# Reading an antibody interface on KlcA, edit by edit

The surface this antibody covered was a helical patch of KlcA, an antirestriction protein from Escherichia coli. Leucine, methionine and proline side chains lay there among acidic residues and arginines, so the binder faced both greasy and charged ground. All structures and binding effects described here came from computation, and only experiments could confirm them.

Target sequence: MNTQDQPVTASLVAEAQRLDFLPTYFGPRLMMRGEALVYAWLRRLCERYNGAYWHYYTLSDGGFYLAPDLAERLEIEVDGNGFRGELSADAAGIVATLFALGQLAAEIAGTDAADALIDRYHFLRGFAAGHPEAAAIYRAID

Starting antibody Fv: VH: QVQLVQSGAEVKKPGASVKVSCKAFGYTFTEHLIHWVRQAPGQGLEWVGWILPSSGVTNYAQKFQGRVTMTRDTSISTAYMELSRLRSDDTAVYYCARFIRSQRMLDIWGQGTMVTVSS VL: DIQMTQSPSSVSASVGDRVTIACRASESIIEGLNWYQQRPGKAPQLLIYAASTLQSGVPSRFSGSGSGTDFTLTINSLQPEDFATYYCQQAWDSELTFGGGTKLEIK

In silico complex, binder last:
């Protein structure tokens, strides 16, 4: 009947479940470093970023991301590929999470934990294809 | 009033186990991590591990892996640390402390539990 | 593991003096650095978190600075109650590590 796959959806993590989110997705050993890398990446990419409360999102396919609770669009500059553009806070969070996952997986390459992070990376990258800002996200992470 | 209250001092022989309790008051126990930190006499602070009270997930320092077990009972807001196969160099004050993840700091510490291991 | 190196290991000073304590991380921890005070026979107490933010109730004579790998705790105009041991602690990694401590003694 309906032959189209359902799109991957993002769900905001409720307050009561926030404490368990990071250990679930980064693992207990990496959760603090993983979270810190996400925040550090946004700080690197956005000169004006000066901290925020962050939302946690789960993806229906097993991915995840973090995004700052900011209303303003963020100027993102990626030195490595020359991208410069404005993204919503949600899209900027996806970009920062993808960079953090990539970096962390590389730091622990060759372990089962790295394989899990690589899976999370690919789920999030796939989710980004359906995002309203997909073109900018893919240019930023290219 | 937020506080962590620990069980009393213990004297143990080498090879025994010890279980220290840490009861939380004045806050929702499942909302914050509990860390365990020890301090040998005249020495600095040494991290032992943490427990996530909501799920029971733990993370231990490699030095203690295989000898430490951290558990909790959410119905009485109490965390536990058990250290087995005790040695004389496990003699220390053992602290529990609440970790505020959003600010990444240990804001409230228990009074400490002295564990003495002697033959 | 991230190693934290504290210096000096001890300082002798007088009431009213200014004291500076250094802490170095083996890798960048950005601003993920905390400072604790421990009086003899007592549990540690949080003074400063995120390198420079004073915990509620901590006197303004305490200040923290630094980022990356090099951090400083400064105590201006020492008071009698400030004679204690001070520890830095990194909160960048899930395995917390502490500096070796700096004992501040009255001269």
């Amino acid at each position: 009947m309906n032959t189209q796959d359902q799109p991957v959806t993002a769900s905001l993590v409720a307050e009561a479940q926030r404490l368990d989110f990071l250990p679930t997705y980064f693992g207990p050993r990496l959760m603090m470093r993983g979270e810190a890398l996400v925040y550090a990446w946004l700080r690197r990419l956005c000169e004006r970023y000066n901290g925020a409360y962050w939302h946690y999102y789960t993806l229906s396919d097993g991915g995840f991301y973090l995004a700052p609770d900011l209303a303003e669009r963020l100027e993102i500059e990626v030195d490595g590929n020359g991208f410069r553009g404005e993204l919503s806070a949600d899209a900027a969070g996806i970009v920062a999470t993808l960079f953090a996952l990539g970096q962390l997986a590389a730091e622990i390459a060759g372990t089962d934990a790295a394989d899990a992070l690589i899976d999370r990376y690919h789920f999030l990258r796939g989710f980004a294809a359906g995002h309203p800002e997909a073109a900018a996200i893919y240019r930023a992470i290219d | 009033q937020v506080q962590l209250v620990q069980s009393g001092a213990e004297v143990k022989k080498p090879g025994a186990s010890v279980k220290v309790s840490c009861k939380a008051f004045g806050y929702t126990f499942t909302e914050h991590l509990i860390h365990w930190v020890r301090q040998a006499p005249g020495q600095g602070l040494e991290w032992v591990g943490w427990i996530l009270p909501s799920s029971g997930v733990t993370n231990y320092a490699q030095k203690f892996q295989g000898r430490v077990t951290m558990t909790r009972d959410t119905s009485i807001s109490t965390a536990y640390m058990e250290l087995s196969r005790l040695r004389s160099d496990d003699t220390a004050v053992y602290y529990c402390a609440r970790f505020i993840r959003s600010q990444r700091m240990l804001d409230i510490w228990g009074q400490g539990t002295m564990v003495t291991v002697s033959s | 593991d991230i190693q934290m190196t504290q210096s000096p290991s001890s300082v002798s000073a007088s009431v009213g003096d200014r004291v500076t304590i250094a802490c170095r991380a083996s890798e960048s921890i950005i601003e993920g650095l905390n400072w604790y005070q421990q009086r003899p026979g007592k549990a540690p107490q949080l003074l400063i978190y995120a390198a420079s933010t004073l915990q509620s109730g901590v006197p303004s004579r305490f200040s923290g600075s630094g980022s990356g790998t090099d951090f400083t705790l400064t105590i201006n105009s020492l008071q009698p109650e400030d004679f204690a041991t001070y520890y830095c602690q990194q909160a960048w990694d899930s395995e917390l590590t502490f500096g070796g401590g700096t004992k501040l003694e009255i001269k």

The prefixes H: and L: mark the antibody's heavy and light chains, and residues without a prefix belong to KlcA. Numbering runs sequentially along each chain, not by an antibody scheme. Each variant was built on the best design so far, the working design, and compared with it.

## 1. H:L33F + L:E95D

H:L33F + L:E95D brought a predicted gain and became the working design. In CDR-H1, H:Leu33 had rested against Leu19, whereas the larger phenylalanine met Met31, and aromatic rings often pair well with methionine. In CDR-L3, the shorter aspartate kept the glutamate's salt bridge to Arg29. Glu35 also switched partners, from H:Arg104 to H:Arg101. Either edit, or both, could have supplied the benefit.

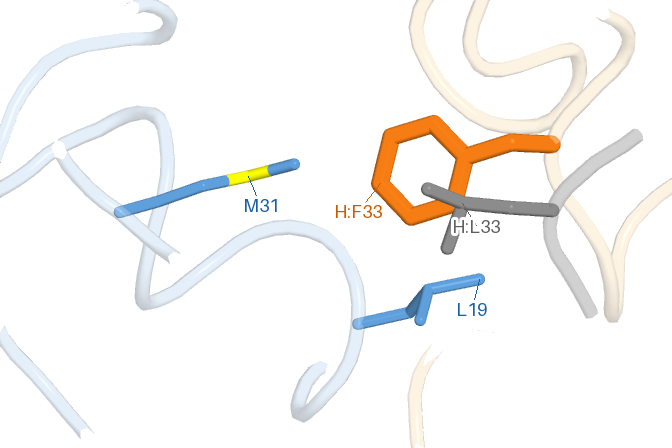
H:L33F beside Leu19 and Met31, with the old side chain in gray, the new one in orange and target residues in blue. In every panel, a dashed line is a polar contact in that particular model; a bond that most other predictions lack is treated as absent in the text.

## 2. H:W50D

H:W50D left predicted binding about unchanged and was not kept. The CDR-H2 tryptophan had covered Pro28 and Met31, while aspartate found no lasting partner. Nearby, H:Val57 settled against Pro28 and H:Asn59 against Arg29, which may have made up for the missing ring.

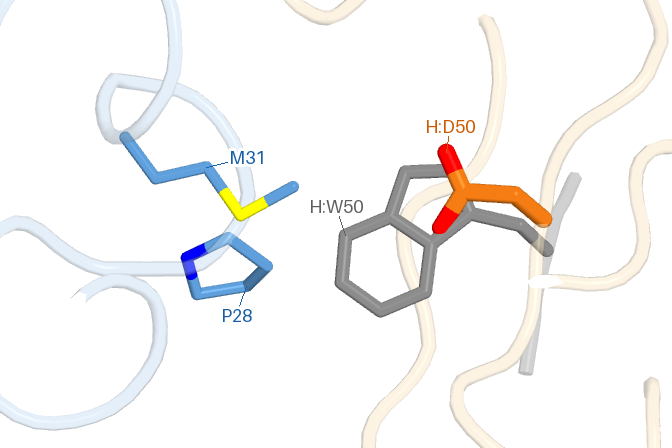
H:W50D with Pro28 and Met31.

## 3. H:S54K + H:N59E

The pair H:S54K + H:N59E produced a predicted loss. In CDR-H2, H:Ser54 had hydrogen-bonded to Asp20, but lysine only grazed Ala16. H:Glu59 retained the asparagine's contact with Pro28 and added a salt bridge to Arg29, while H:Arg101 lost its bridge to Glu35. A short hydroxyl may suit Asp20 better than a long, flexible amine, although the two edits were not separated.

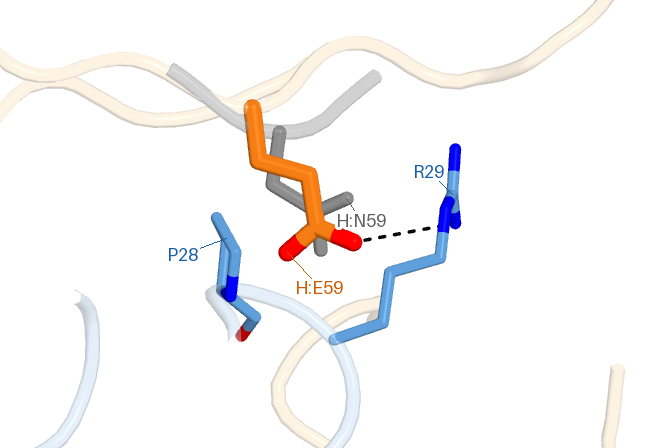
H:N59E with Pro28 and Arg29.

## 4. H:Q103P

With H:Q103P, the prediction held level and the working design stood. Neither glutamine nor proline at this CDR-H3 position engaged KlcA consistently. Salt bridges appeared elsewhere, from H:Arg104 to Glu35 and from L:Asp1 to Arg29, without any evident benefit.

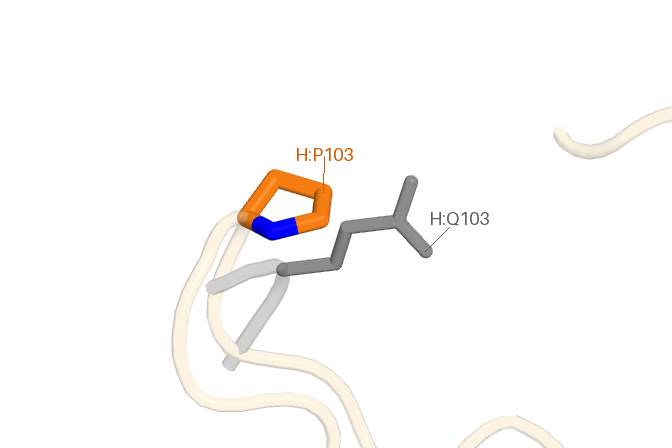
H:Q103P, with no target residue near enough to draw.

## 5. H:F33L + H:M105A

A predicted loss followed H:F33L + H:M105A. Returning to leucine gave up the ring's contact with Met31, and L:Asp95 lost its bridge to Arg29. Neither H:Met105 nor its replacement held on to the target, so any effect there was probably indirect, perhaps through support of CDR-H3. The result fitted a preference for H:Phe33 without proving it.

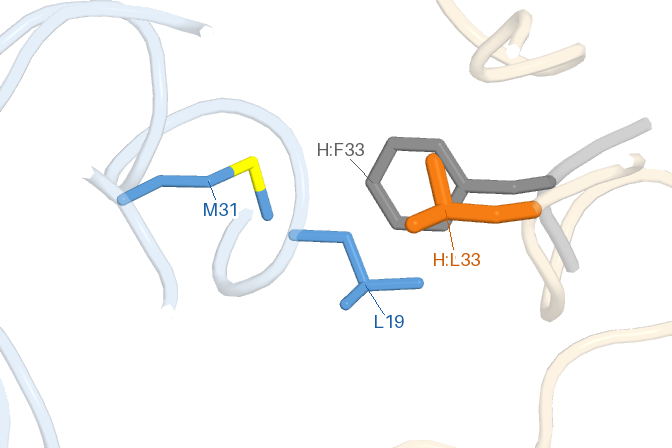
H:F33L with Leu19 and Met31.

## 6. H:F99M + L:W92F

H:F99M + L:W92F delivered a large predicted gain, and both edits were carried forward. In CDR-H3, methionine lay against Met32 as phenylalanine had. In CDR-L3, L:Phe92 preserved the tryptophan's packing with Arg33 and Ala36 and regained a backbone-to-backbone hydrogen bond with Arg33, seen in the starting design.

Around them, H:Arg104 bridged to Glu35, H:Val57 met Pro28 and L:Ile30 reached Ala40. Slimmer hydrophobic side chains may have let the loops seat more comfortably, but the credit belonged to the pair.

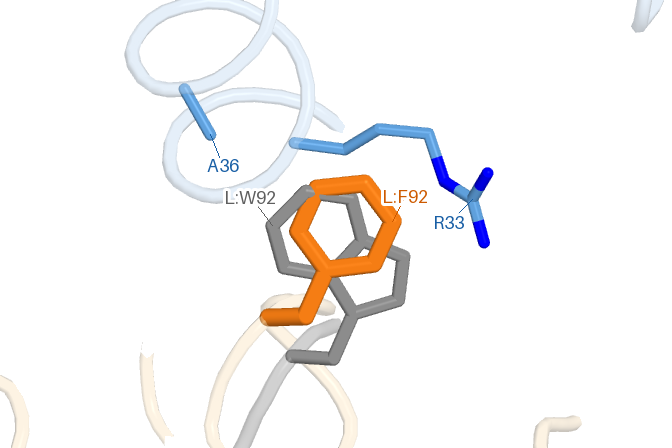
L:W92F with Arg33 and Ala36.

## 7. H:R101D + L:S94A

Combining H:R101D + L:S94A led to a predicted loss. H:Arg101 had touched Met31 and Met32, paired with Glu35 and hydrogen-bonded to Tyr56. Aspartate contacted only Leu19, and its charge was plausibly unwelcome near Glu35. L:Ala94 still leaned on Arg29 and Met32 but lacked the serine hydroxyl that had bonded to the backbone of Pro28, Arg29 and Met32. Both edits thus removed polar links.

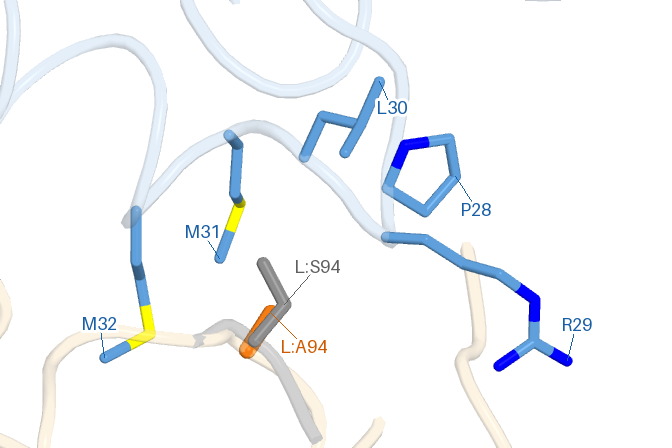
L:S94A with the target stretch from Pro28 to Met32.

## 8. L:F92N + L:S94Q

L:F92N + L:S94Q caused a large predicted loss. The edits removed the ring beside Arg33 and Ala36 and replaced the small, backbone-binding serine with a longer amide. The antibody could not be placed reliably on KlcA, so there were no trustworthy new contacts to explain the result.

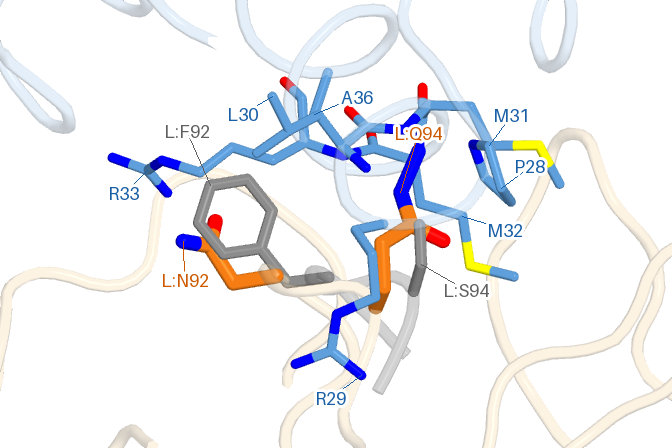
L:F92N + L:S94Q with Pro28 through Arg33 and Ala36.

## 9. H:R101H

On its own, H:R101H gave a predicted gain and joined the working design. Histidine gave up the arginine's contacts with Met31, Met32 and Tyr56, nestling instead against Leu19 and Leu22. A hydrogen bond to Glu35 replaced the salt bridge. A compact ring with polar nitrogens seemed well suited to a spot where leucines bordered an acid.

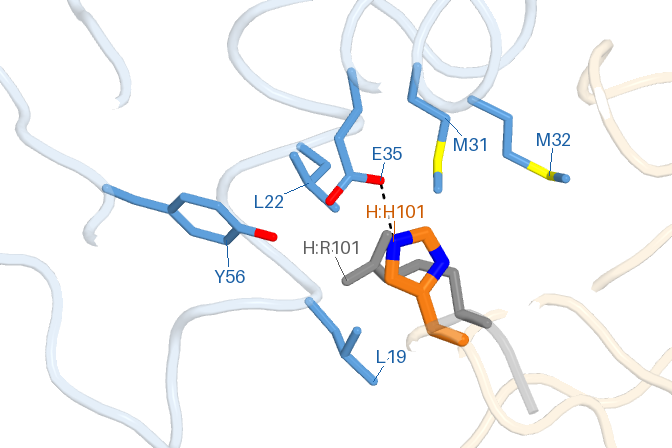
H:R101H with Leu19, Leu22, Met31, Met32, Glu35 and Tyr56.

## 10. H:R104W + L:D93Q

The outcome of H:R104W + L:D93Q was a predicted loss. Tryptophan spread across Leu22, Met31 and Met32, but it dropped the arginine's bond to the Met32 backbone and offered Glu35 a hydrogen bond in place of a salt bridge. L:Gln93 made the same trade at Arg33. L:Ser94 also lost bonds to the target backbone, and H:Met99 left Met32. Broader packing by the new ring apparently could not repay these combined costs.

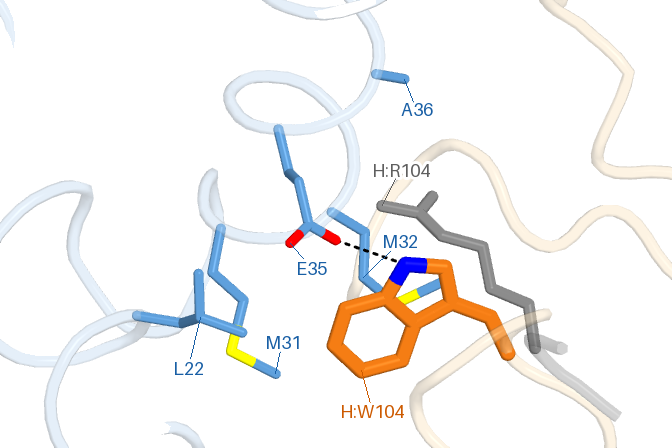
H:R104W with Leu22, Met31, Met32, Glu35 and Ala36.

## 11. H:T58I

H:T58I made no appreciable difference to the prediction and was set aside. Threonine and isoleucine both merely brushed Pro28, suggesting that this CDR-H2 side chain had little part in the interface.

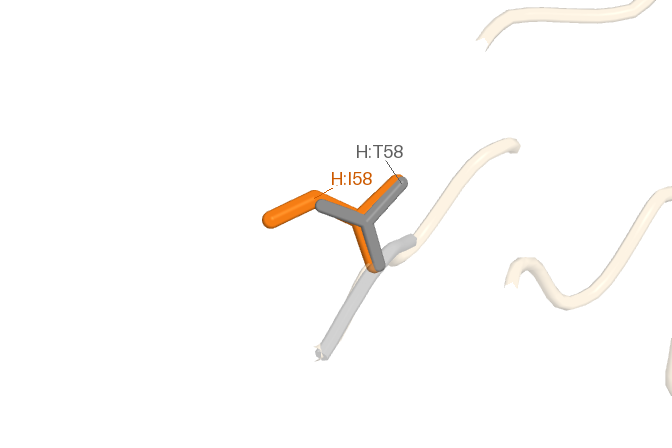
H:T58I, with no target residue within drawing range.

## 12. H:H101N

The single edit H:H101N registered a predicted loss. Asparagine stayed against Leu19 but lost the histidine's contact with Leu22 and its hydrogen bond to Glu35, while H:Met99 slipped off Met32. Being polar was evidently not enough here. The histidine ring probably supplied the reach and shape to meet the leucines and the acid at once.

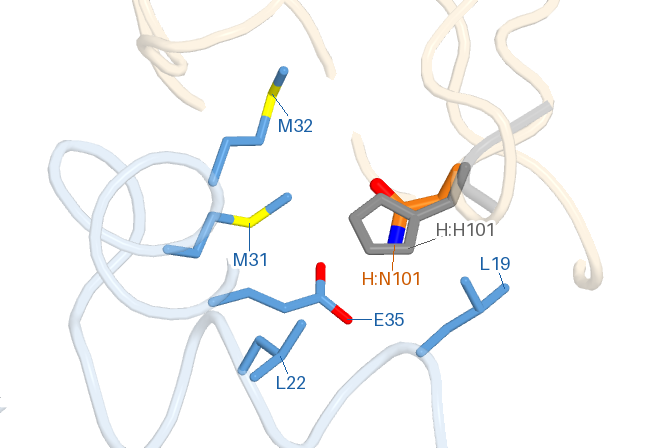
H:H101N with Leu19, Leu22, Met31, Met32 and Glu35.

## 13. H:V57S + L:S94I

H:V57S + L:S94I came out as a predicted loss. H:Val57 had sat against Pro28, whereas serine only skimmed Pro23. L:Ile94 pressed against Pro28 and Arg29 but had no hydroxyl for the target backbone, and the bridge from L:Asp95 to Arg29 disappeared. A new one from L:Glu31 to Arg43 did not rescue the variant.

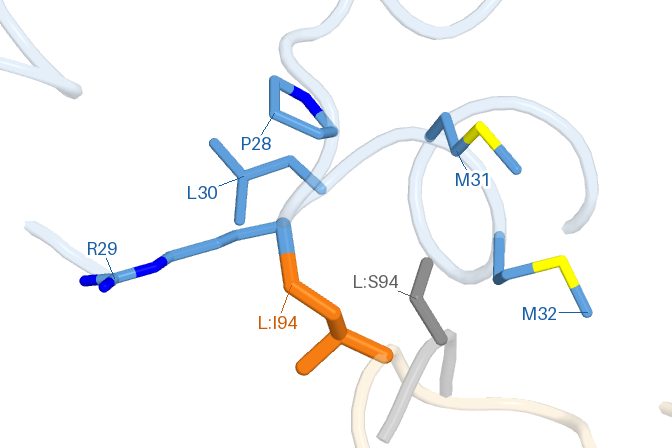
L:S94I with the target stretch from Pro28 to Met32.

## 14. H:L52G + L:D93Y

For H:L52G + L:D93Y, the predicted loss was large. Glycine left nothing to replace the leucine's packing against Leu19 and Asp20. Tyrosine lay along Arg29, Leu30 and Arg33 but forfeited the aspartate's salt bridge to Arg33. H:Arg104 also lost its polar links to Met32 and Glu35, so the damage may have been spread across several loops.

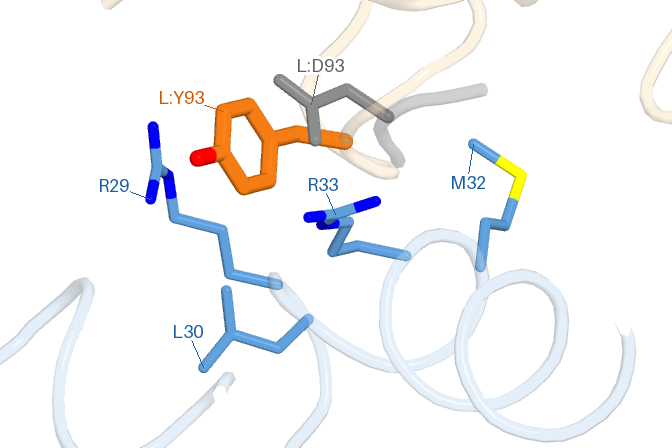
L:D93Y with Arg29, Leu30, Met32 and Arg33.

## The resulting design and what KlcA asked of it

The best design overall was variant 9, carrying H:L33F + H:F99M + H:R101H + L:W92F + L:E95D. It showed a large predicted gain over the start, and its interface was modelled with confidence.

Final sequence: VH: QVQLVQSGAEVKKPGASVKVSCKAFGYTFTEHFIHWVRQAPGQGLEWVGWILPSSGVTNYAQKFQGRVTMTRDTSISTAYMELSRLRSDDTAVYYCARMIHSQRMLDIWGQGTMVTVSS VL: DIQMTQSPSSVSASVGDRVTIACRASESIIEGLNWYQQRPGKAPQLLIYAASTLQSGVPSRFSGSGSGTDFTLTINSLQPEDFATYYCQQAFDSDLTFGGGTKLEIK

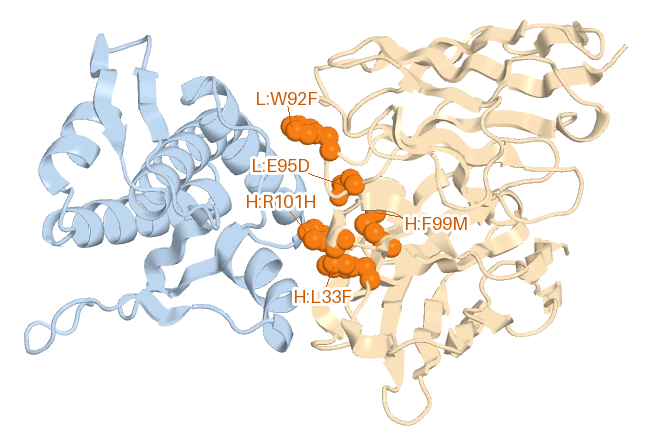
The whole final complex, with KlcA in pale blue, the antibody in pale orange and side chains that differ from the start as orange spheres.

Over KlcA's hydrophobic surface, the predictions favored designs with H:Phe33 at Leu19 and Met31, H:Leu52 at Leu19, H:Met99 at Met32 and L:Phe92 at Arg33 and Ala36. The clearest single preference was H:His101, a polar ring spanning Leu19, Leu22 and Glu35, which outperformed both arginine and asparagine.

Around that packing, they favored matched charges: H:Arg104 for Glu35, L:Asp93 for Arg33 and an acid at L:95 for Arg29. Small hydroxyls completed the fit, with H:Ser54 at Asp20 and L:Ser94 against the target backbone. Apart from H:His101, these preferences rested on paired edits and were less certain individually.

The predictions argued against stripping the hydrophobic side chains from H:52 or L:92, replacing L:Ser94, or trading the salt bridges at H:104 and L:93 for neutral or bulky residues.